The target was a putative lipoprotein from Segatella baroniae, represented by a sequence that may cover only one domain: MLFKQNIFLLSLFLLATSCGHSHGDGREKVLDGFADAYFNYDFQTAAQFCSPESSKWLRYEASQMTQADVDRLASKGFGAAHSIVDVENLSDSLAQYTLDVNDYYATAALDSVGRVVDHMLFKVSLRRRNNNWEVVLDSPLRPYKPYQNK

Its binding site was largely helical and mixed nonpolar with polar side chains. The starting binder was a nanobody of 125 residues: EVQLQASGGGFVQPGGSLRLSCAASGYDFEGYSIGWFRQAPGKEREFVSAIIGWNPTLTYYADSVKGRFTISRDNSKNTVYLQMNSLRAEDTATYYCAPIPGVFFKPTAEKYDYWGQGTQVTVSS

A model of the two together, with the target as the first chain:
């Protein structure tokens, strides 16, 4: 994880070397590219970060949007952002991230009338295939609610 | 990658109509959201209209053109159209089409390398 800003001045180290961590190499770039697109409803771009079989869920999400959603999204001042708040390495080829998505437009299909929310958590899975990481969707992404226990 | 070429501009009197075409080449045209933009001399490029990928019933218009312009697409011809009716002198501009990032297009026009040649629309009284 390299680029939380102000993190303490690593900003000076655009040294060519150090790709030091195995977890962050390439994998988080794929995750970030996916999340920047997906949570801003750029589904064609998001598909480029996903396994081929995941694209049907992106088409499904597009099909669930309404004109009211489009009108509200078009009137936002800026897009949603995300940050990684947890990672679980399930194997050398499978990882699951928990993202905190800020300023997220939640469509009515998710819960209620479409609205922008300050924070919403999502889990996103990545798989390594042929030495490349890709996002894998087996369903539409849903908010993650860590405190629900029953 | 998708490449887009705008055409169909011309000279027209106020109140007239024109239809612009945005022809695309590349894979998965249906998935791209496509936007029309315009730039008049001495002005910033501005958003005109968009049609959403994978759900072409979804469209969006700048306030200045709502009710006068209609965007549509024909996926079998890999083409997006902009039907411009009730044209006004203020609509005079070079019109461009480009792929856009979904529905909440950020209005930053930074990072599009080339918009292609565009097509000139001139509305003259």
């Amino acid at each position: 994880m390299l680029f939380k800003q102000n993190i303490f001045l690593l900003s000076l180290f655009l040294l060519a070397t150090s790709c030091g961590h195995s977890h962050g190499d390439g994998r988080e770039k794929v995750l970030d590219g996916f999340a920047d697109a997906y949570f801003n409803y750029d589904f064609q771009t998001a598909a480029q970060f996903c396994s081929p079989e995941s694209s049907k869920w992106l088409r499904y999400e597009a099909s669930q949007m309404t004109q009211a959603d489009v009108d509200r999204l078009a009137s936002k001042g800026f897009g949603a952002a995300h940050s990684i708040v947890d990672v679980e390495n399930l194997s050398d080829s499978l990882a699951q991230y928990t993202l905190d998505v800020n300023d997220y437009y939640a469509t009515a299909a998710l819960d209620s009338v479409g609205r922008v929310v300050d924070h919403m958590l999502f889990k996103v899975s990545l798989r390594r295939r042929n030495n490349n990481w890709e996002v894998v969707l087996d369903s539409p992404l849903r908010p993650y609610k860590p405190y629900q226990n029953k | 990658e998708v490449q887009l070429q705008a055409s169909g501009g011309g000279f027209v009197q106020p109140g007239g109509s024109l239809r612009l075409s945005c022809a695309a080449s590349g894979y998965d045209f249906e998935g791209y959201s496509i936007g029309w933009f315009r730039q008049a001399p001495g002005k910033e490029r501005e958003f005109v209209s968009a049609i959403i990928g994978w759900n072409p019933t979804l469209t969006y218009y700048a306030d200045s053109v709502k009710g006068r312009f209609t965007i549509s697409r024909d996926n079998s011809k890999n083409t997006v159209y902009l039907q411009m009716n009730s044209l006004r002198a203020e609509d005079t501009a070079t019109y461009y089409c480009a792929p856009i990032p979904g529905v909440f297009f950020k209005p930053t026009a930074e990072k599009y390398d080339y918009w292609g040649q565009g097509t000139q629309v001139t509305v003259s009284s």

Residues are numbered sequentially along each chain, not by an antibody scheme. All structures and binding outcomes were computational estimates, and none was measured.

Initially, the binder's CDR2 supplied much of the interface. Trp54 lay against target Phe43, Gln44, Leu58, Arg59 and Ala62, while the binder's own Leu58 met target Met65, Thr66, Gln67 and Val70. From CDR1, Asp28 and Tyr32 contacted target Gln44, and Asp28 formed a salt bridge with target Arg59. Each step mutated the best binder so far, called the template.

## Step 1: Gly53

The binder received valine in place of Gly53, and a large impairment of predicted binding followed. Both residues only grazed target Ala62, but binder Asp28 lost its hydrogen bond to target Gln44, and binder Phe104 left target Tyr41. Glycine may have allowed a CDR2 conformation that a branched side chain could not.

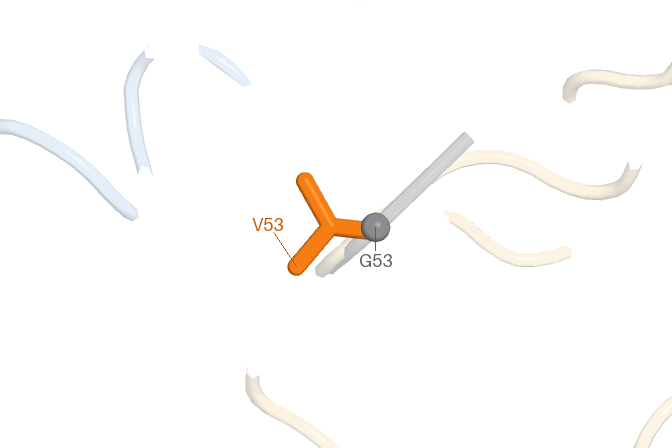
Valine (orange) in place of Gly53 (gray), with no target residue (blue in later views) near enough to be drawn. The close-ups each come from a single predicted structure, whose polar contacts are dashed; a bond that most other predictions lack is treated as absent in the text.

## Step 2: Ser33 and Ile52

With threonine in place of Ser33 and leucine in place of Ile52, the target was predicted to be engaged better than by the template. In CDR2, Leu52 packed against target Val70, which isoleucine had only brushed, while position 33 in CDR1 remained without stable contact. Leucine's different branching may have fitted better, but the pose shifted and neither mutation was tested alone. Both were carried forward.

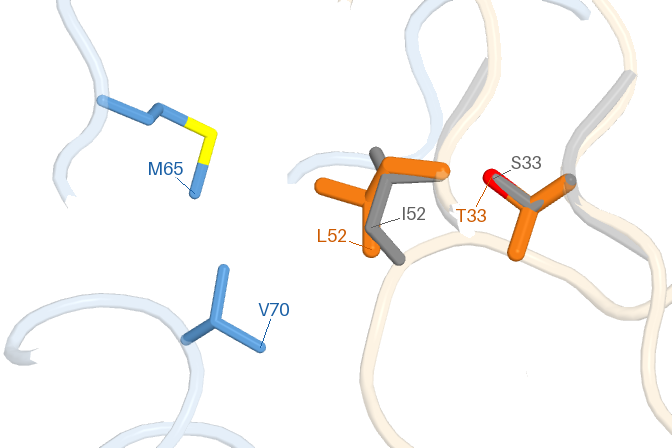
Leucine in place of Ile52 and threonine in place of Ser33, with target Met65 and Val70 and the old binder overlaid on the new pose.

## Step 3: Asn55 and Tyr112

Engineered into the template, histidine in place of Asn55 and tryptophan in place of Tyr112 loosened predicted binding. Asn55 had hydrogen-bonded to the backbone of target Ala62, whereas histidine simply rested against Ala62 and Ser63. Position 112 in CDR3 made no lasting contact in either form, so the lost bond was a plausible cause.

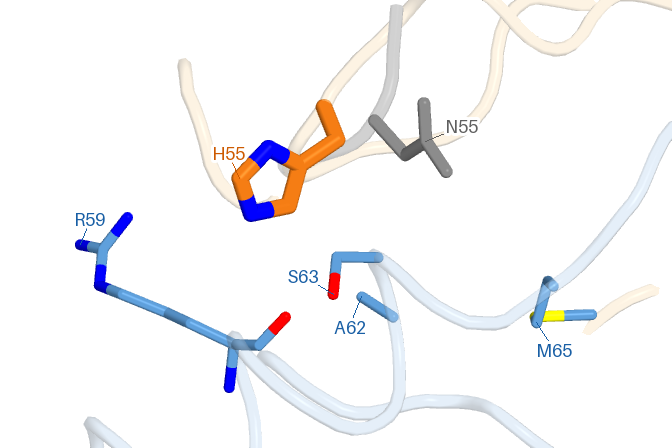
Histidine in place of Asn55, beside target Arg59, Ala62, Ser63 and Met65.

## Step 4: Leu58 and Asp113

Proline in place of Leu58 and leucine in place of Asp113 were modelled next, and appeared to impair binding severely. Binder Leu58 had spanned target Met65, Thr66, Gln67 and Val70, but proline reached only Val70. The pose moved, and binder Asp28 and Asn55 lost their hydrogen bonds to the target. With position 113 still unengaged, proline's short, rigid ring was the likelier cause.

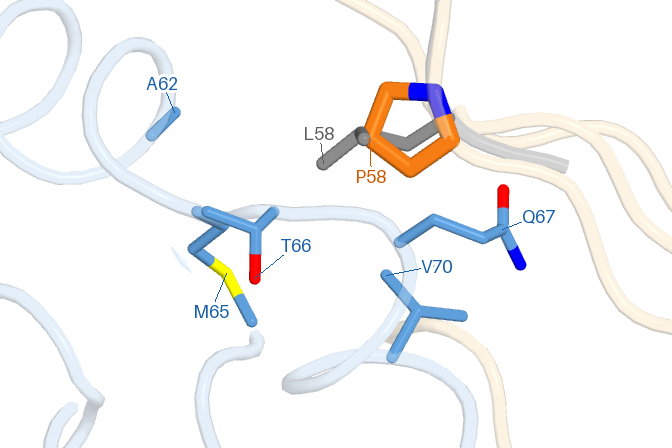
Proline in place of binder Leu58, with target Met65, Thr66, Gln67 and Val70.

## Step 5: Tyr32 and Phe104

Following the introduction of serine in place of Tyr32 and tryptophan in place of Phe104, the nanobody was expected to bind less tightly. The small serine scarcely reached target Gln44, against which tyrosine had packed, and binder Asp28 lost its bond there. In CDR3, tryptophan kept contact with target Asn40 and Gly79 and added Lys76 and Phe78, yet the broader contact brought no net benefit.

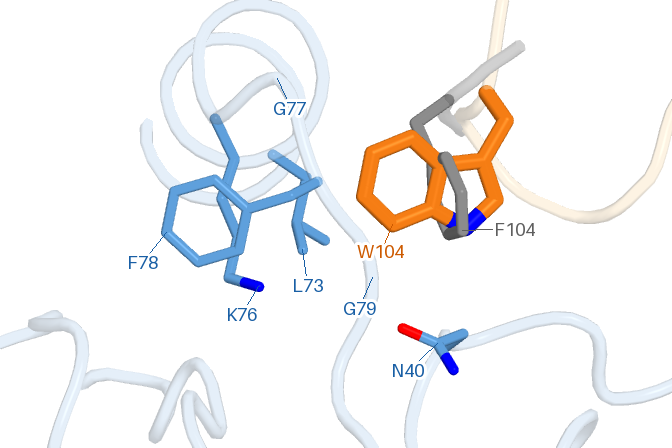
Tryptophan in place of Phe104, near target Asn40, Lys76, Phe78 and Gly79.

## Step 6: Asp28 and Asp113

With tryptophan in place of Asp28 and tyrosine in place of Asp113, the design ranked below the template in predicted binding. The hydrogen bond from Asp28 to target Gln44 disappeared, and neither new ring settled on the target. A polar contact had apparently been surrendered for nothing in return.

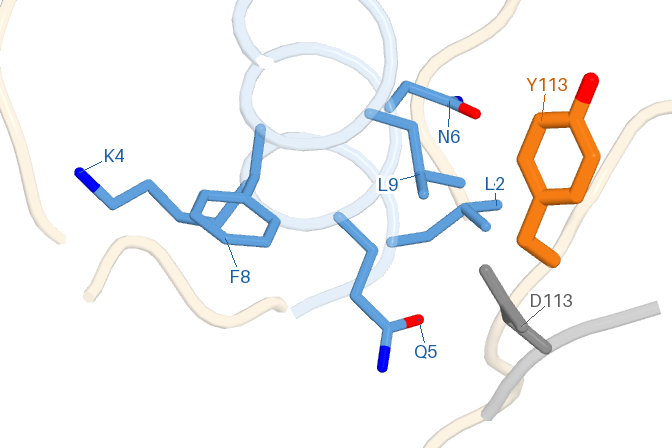
Tyrosine in place of Asp113, with target Leu2, Lys4, Gln5 and Asn6.

## Step 7: Trp54

The binder was given glutamine in place of Trp54, and the computed result was a large loss of binding. The indole had packed against target Phe43, Leu58 and Arg59, whereas glutamine only skimmed target Leu58, Arg59 and Ala62. Binder Asp28 also lost its bond to target Gln44. This single mutation suggested that the patch needed a broad, mostly nonpolar surface, which a flexible amide could not supply.

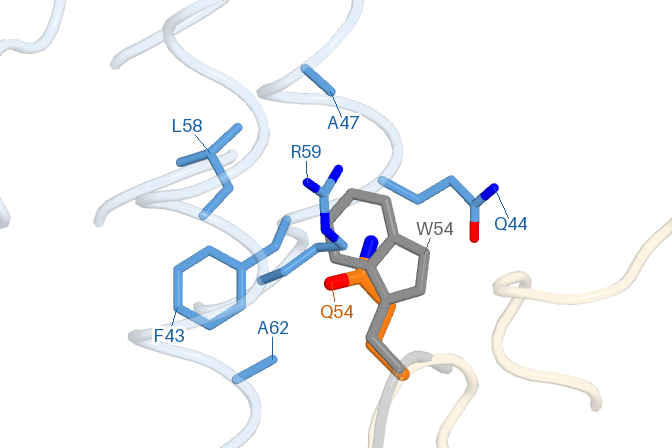
Glutamine in place of Trp54, facing target Phe43, Leu58, Arg59 and Ala62.

## Step 8: Leu58 and Phe105

With arginine in place of Leu58 and alanine in place of Phe105, modelled engagement was far worse than the template's. No reliable pose emerged, so the new contacts were unknown. Phe105 had lacked a stable target contact, and a long, charged arginine may have been ill suited to leucine's seat beside target Met65 and Val70.

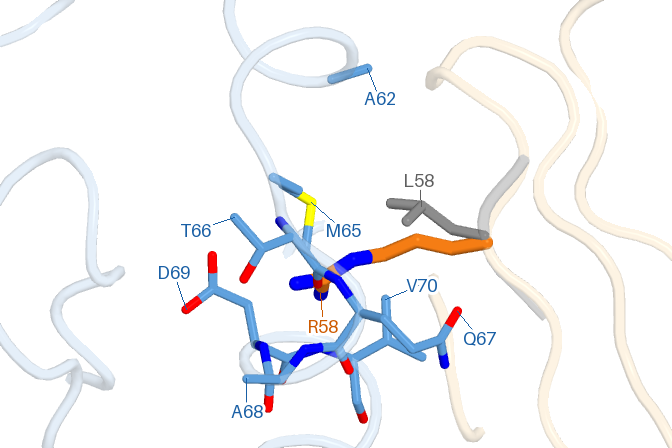
Arginine in place of binder Leu58, overlaid on the earlier pose near target Met65, Gln67 and Val70.

## Step 9: Asp28 and Tyr32

Built into the template, serine in place of Asp28 and tryptophan in place of Tyr32 weakened predicted binding. Tryptophan preserved the aromatic packing against target Gln44, but the shorter serine did not reproduce aspartate's hydrogen bond. That loss may have mattered, although the larger ring could also have contributed.

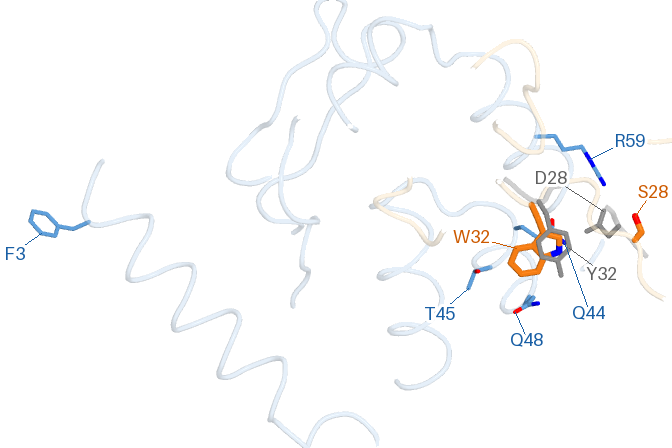
Serine in place of Asp28 and tryptophan in place of Tyr32, near target Gln44, Gln48 and Arg59.

## Step 10: Gly53 and Pro107

The next model carried arginine in place of Gly53 and aspartate in place of Pro107, and binding appeared greatly impaired. The original residues had only grazed target Ala62 and Leu2, respectively, and the variant could not be placed with confidence. As with valine earlier, a side chain at position 53 may have disturbed CDR2, though here its effect was not isolated.

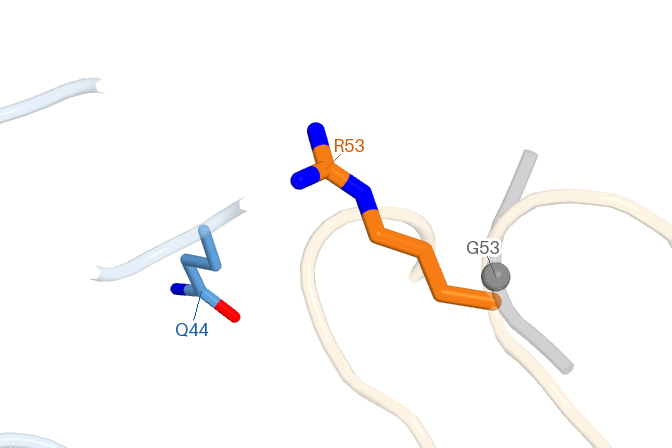
Arginine in place of Gly53, with target Gln44.

## Step 11: Leu58 and Thr59

After receiving phenylalanine in place of Leu58 and serine in place of Thr59, the nanobody was predicted to bind much less tightly. Its pose was uncertain. Thr59 had bonded to target Gln67 through its backbone, as serine in principle also could. Suspicion therefore fell on binder position 58, where hydrophobicity without leucine's shape may have been insufficient.

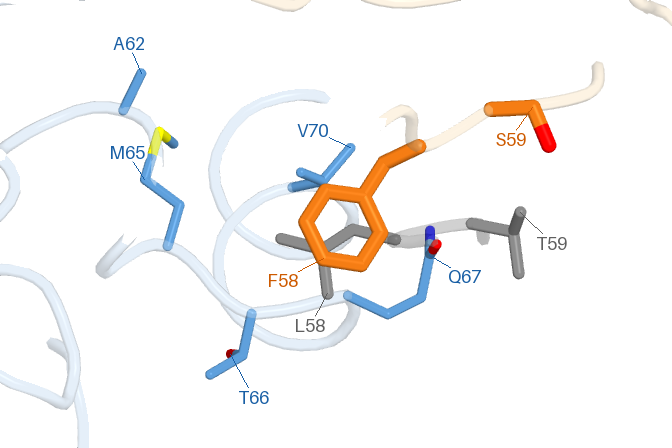
Phenylalanine in place of binder Leu58 and serine in place of Thr59, with target Met65, Gln67 and Val70.

## Step 12: Leu58 and Pro99

With histidine in place of Leu58 and valine in place of Pro99, predicted binding ranked far below the template's. The complex again lacked a dependable pose. Pro99 had not held the target, so the likelier explanation was that a polar ring could not replace leucine's packing around target Met65 and Val70.

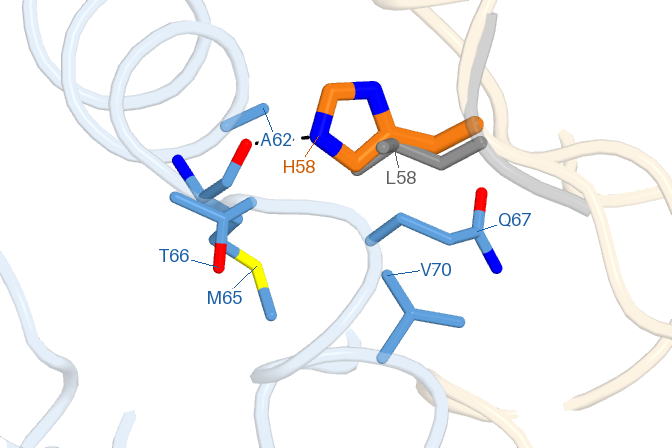
Histidine in place of binder Leu58, near target Met65, Thr66, Gln67 and Val70.

## Step 13: Pro99

The binder received tyrosine in place of Pro99, with no net effect on computed binding. Unlike proline, tyrosine reached from CDR3 to hydrogen-bond with target Asp42 and Thr45. These bonds may only have repaid the cost of removing water from the polar groups. The template was retained.

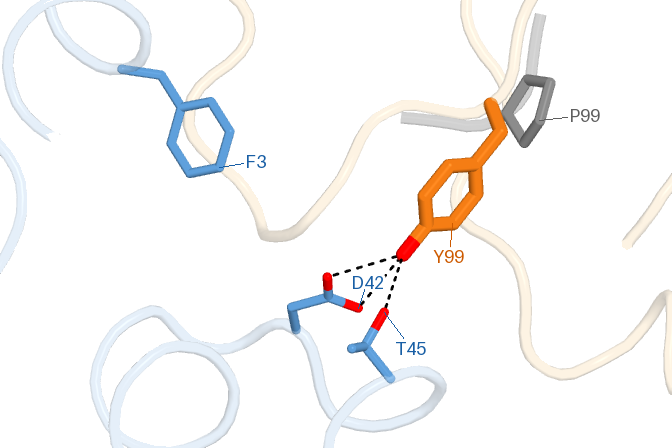
Tyrosine in place of Pro99, beside target Phe3, Asp42 and Thr45.

## Step 14: Asn55 and Pro101

With tyrosine in place of both Asn55 and Pro101, the target was predicted to be engaged far worse. Tyr55 lay against target Ala62 without asparagine's bond to its backbone, while Tyr101 made only glancing contact with target Asp42 and Thr45. As with histidine at position 55, packing seemed a poor substitute for that bond, although both variants carried a second mutation.

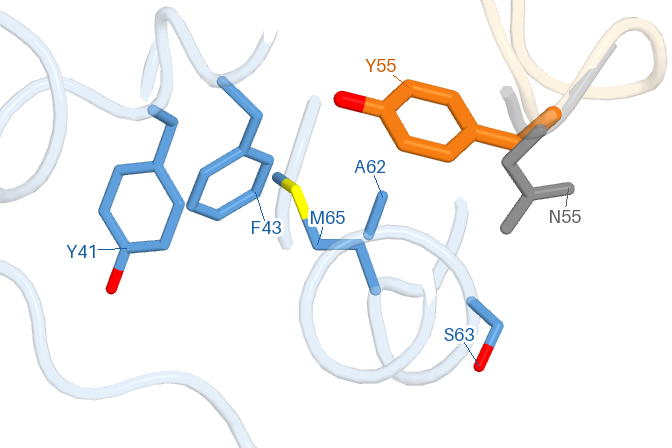
Tyrosine in place of Asn55, with target Phe43, Ala62, Ser63 and Met65.

## Step 15: Tyr32 and Asp113

Introduced together, lysine in place of Tyr32 and threonine in place of Asp113 loosened modelled binding. Lysine hardly met target Gln44, and position 113 remained unengaged. In the shifted pose, binder Gly31 and Thr33 took over from Asp28 in bonding to Gln44, but binder Leu52 and Val103 lost their packing against target Val70 and Leu73, respectively. The new bonds apparently did not offset these losses.

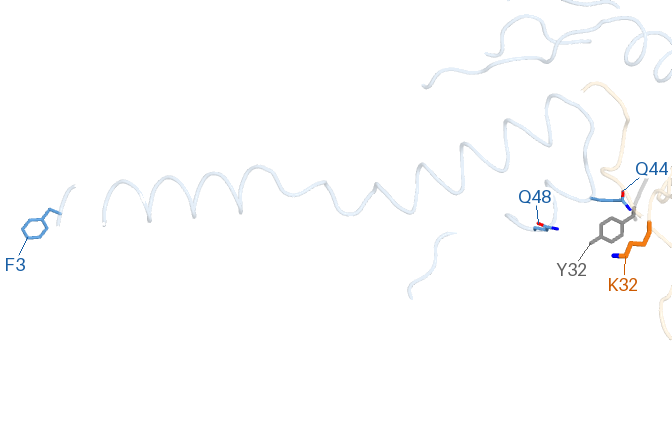
Lysine in place of Tyr32, near target Phe3, Gln44 and Gln48.

## Step 16: Pro99 and Tyr114

When isoleucine in place of Pro99 and alanine in place of Tyr114 were modelled, binding appeared essentially unaffected. Neither CDR3 position held the target before or after. Framework Tyr60 gained contact with target Val70 without evident benefit, and the mutations were not kept.

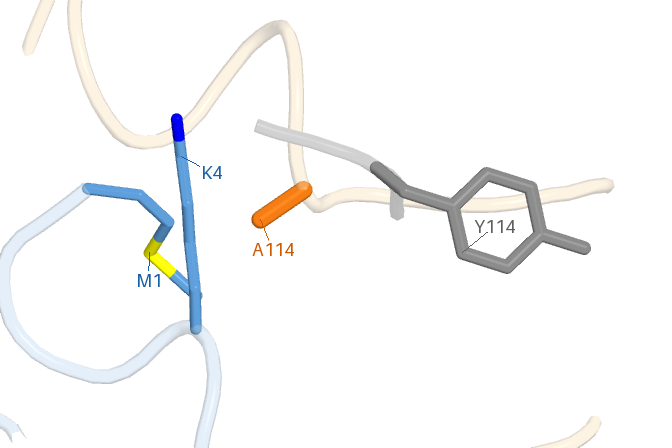
Alanine in place of Tyr114, with target Met1 and Lys4.

## Step 17: Thr57 and Pro107

Once it carried serine in place of Thr57 and lysine in place of Pro107, the nanobody was expected to bind more tightly. Position 57 still only brushed target Gln67, and position 107 exchanged a marginal contact with target Leu2 for equally light ones with Gly77 and Phe78. The benefit may have been indirect, since the shifted pose brought binder Trp54 against target Ala62 and binder Tyr60 against target Val70. Both mutations entered the template, their separate contributions unresolved.

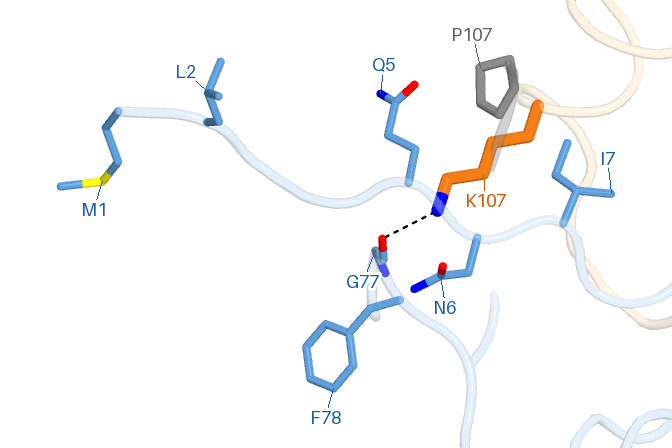
Lysine in place of Pro107, near target Leu2, Gly77 and Phe78.

## Step 18: Val103

With threonine in place of Val103, the design ranked above the template in predicted binding, and the mutation was kept. Threonine, similar in shape but bearing a hydroxyl, preserved the packing against target Leu73, while binder Pro101 settled against target Asp42. A CDR3 adjustment may have helped, but the contacts revealed no role for the hydroxyl.

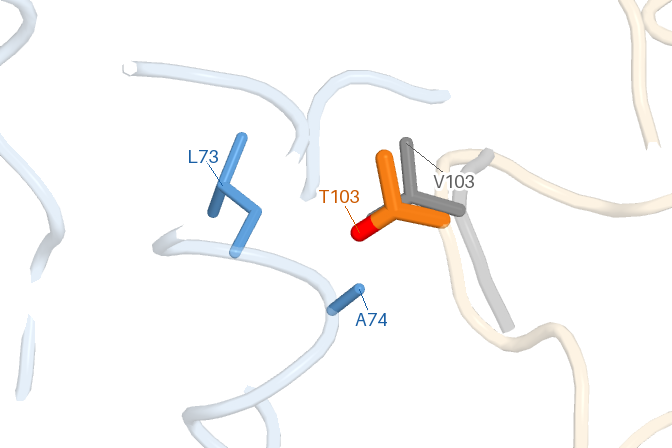
Threonine in place of Val103, beside target Leu73 and Ala74.

## The resulting design

The best design combined Thr33, Leu52, Ser57, Thr103 and Lys107. Its interface was modelled with confidence, and its predicted binding was far better than at the start. Its sequence was: EVQLQASGGGFVQPGGSLRLSCAASGYDFEGYTIGWFRQAPGKEREFVSAILGWNPSLTYYADSVKGRFTISRDNSKNTVYLQMNSLRAEDTATYYCAPIPGTFFKKTAEKYDYWGQGTQVTVSS

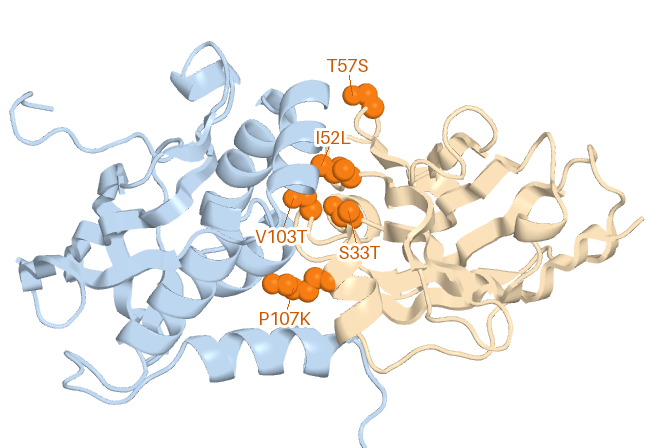
The final complex, with the target pale blue, the binder pale orange and side chains that differ from the start as orange spheres.

The predictions favored an interface centred on CDR2: a large aromatic at binder position 54 against target Phe43, Leu58 and Arg59, and leucines at binder positions 52 and 58 around target Val70, supported by framework Tyr60. Binder Asn55 supplied a small amide for the backbone of target Ala62, and the backbone of binder Thr59 held target Gln67.

Around this core, the favored binder kept an aromatic at position 32 against target Gln44. In CDR3, Thr103 met target Leu73, Phe104 met target Asn40 and Gly79, Phe105 met target Val70 and Ala74, and Tyr112 bonded to target Gln5. Binder Asp28 was less clearly required, because its hydrogen bond, lost in several poorer variants, was also missing from the final contacts.

The predictions argued most directly against valine at binder position 53 and glutamine at 54. Paired mutations further disfavored rings at 55, serine or lysine at 32, and proline, arginine or aromatic rings at 58. Overall, they favored conservative changes around an intact CDR2 core over added bulk or extra hydrogen bonds.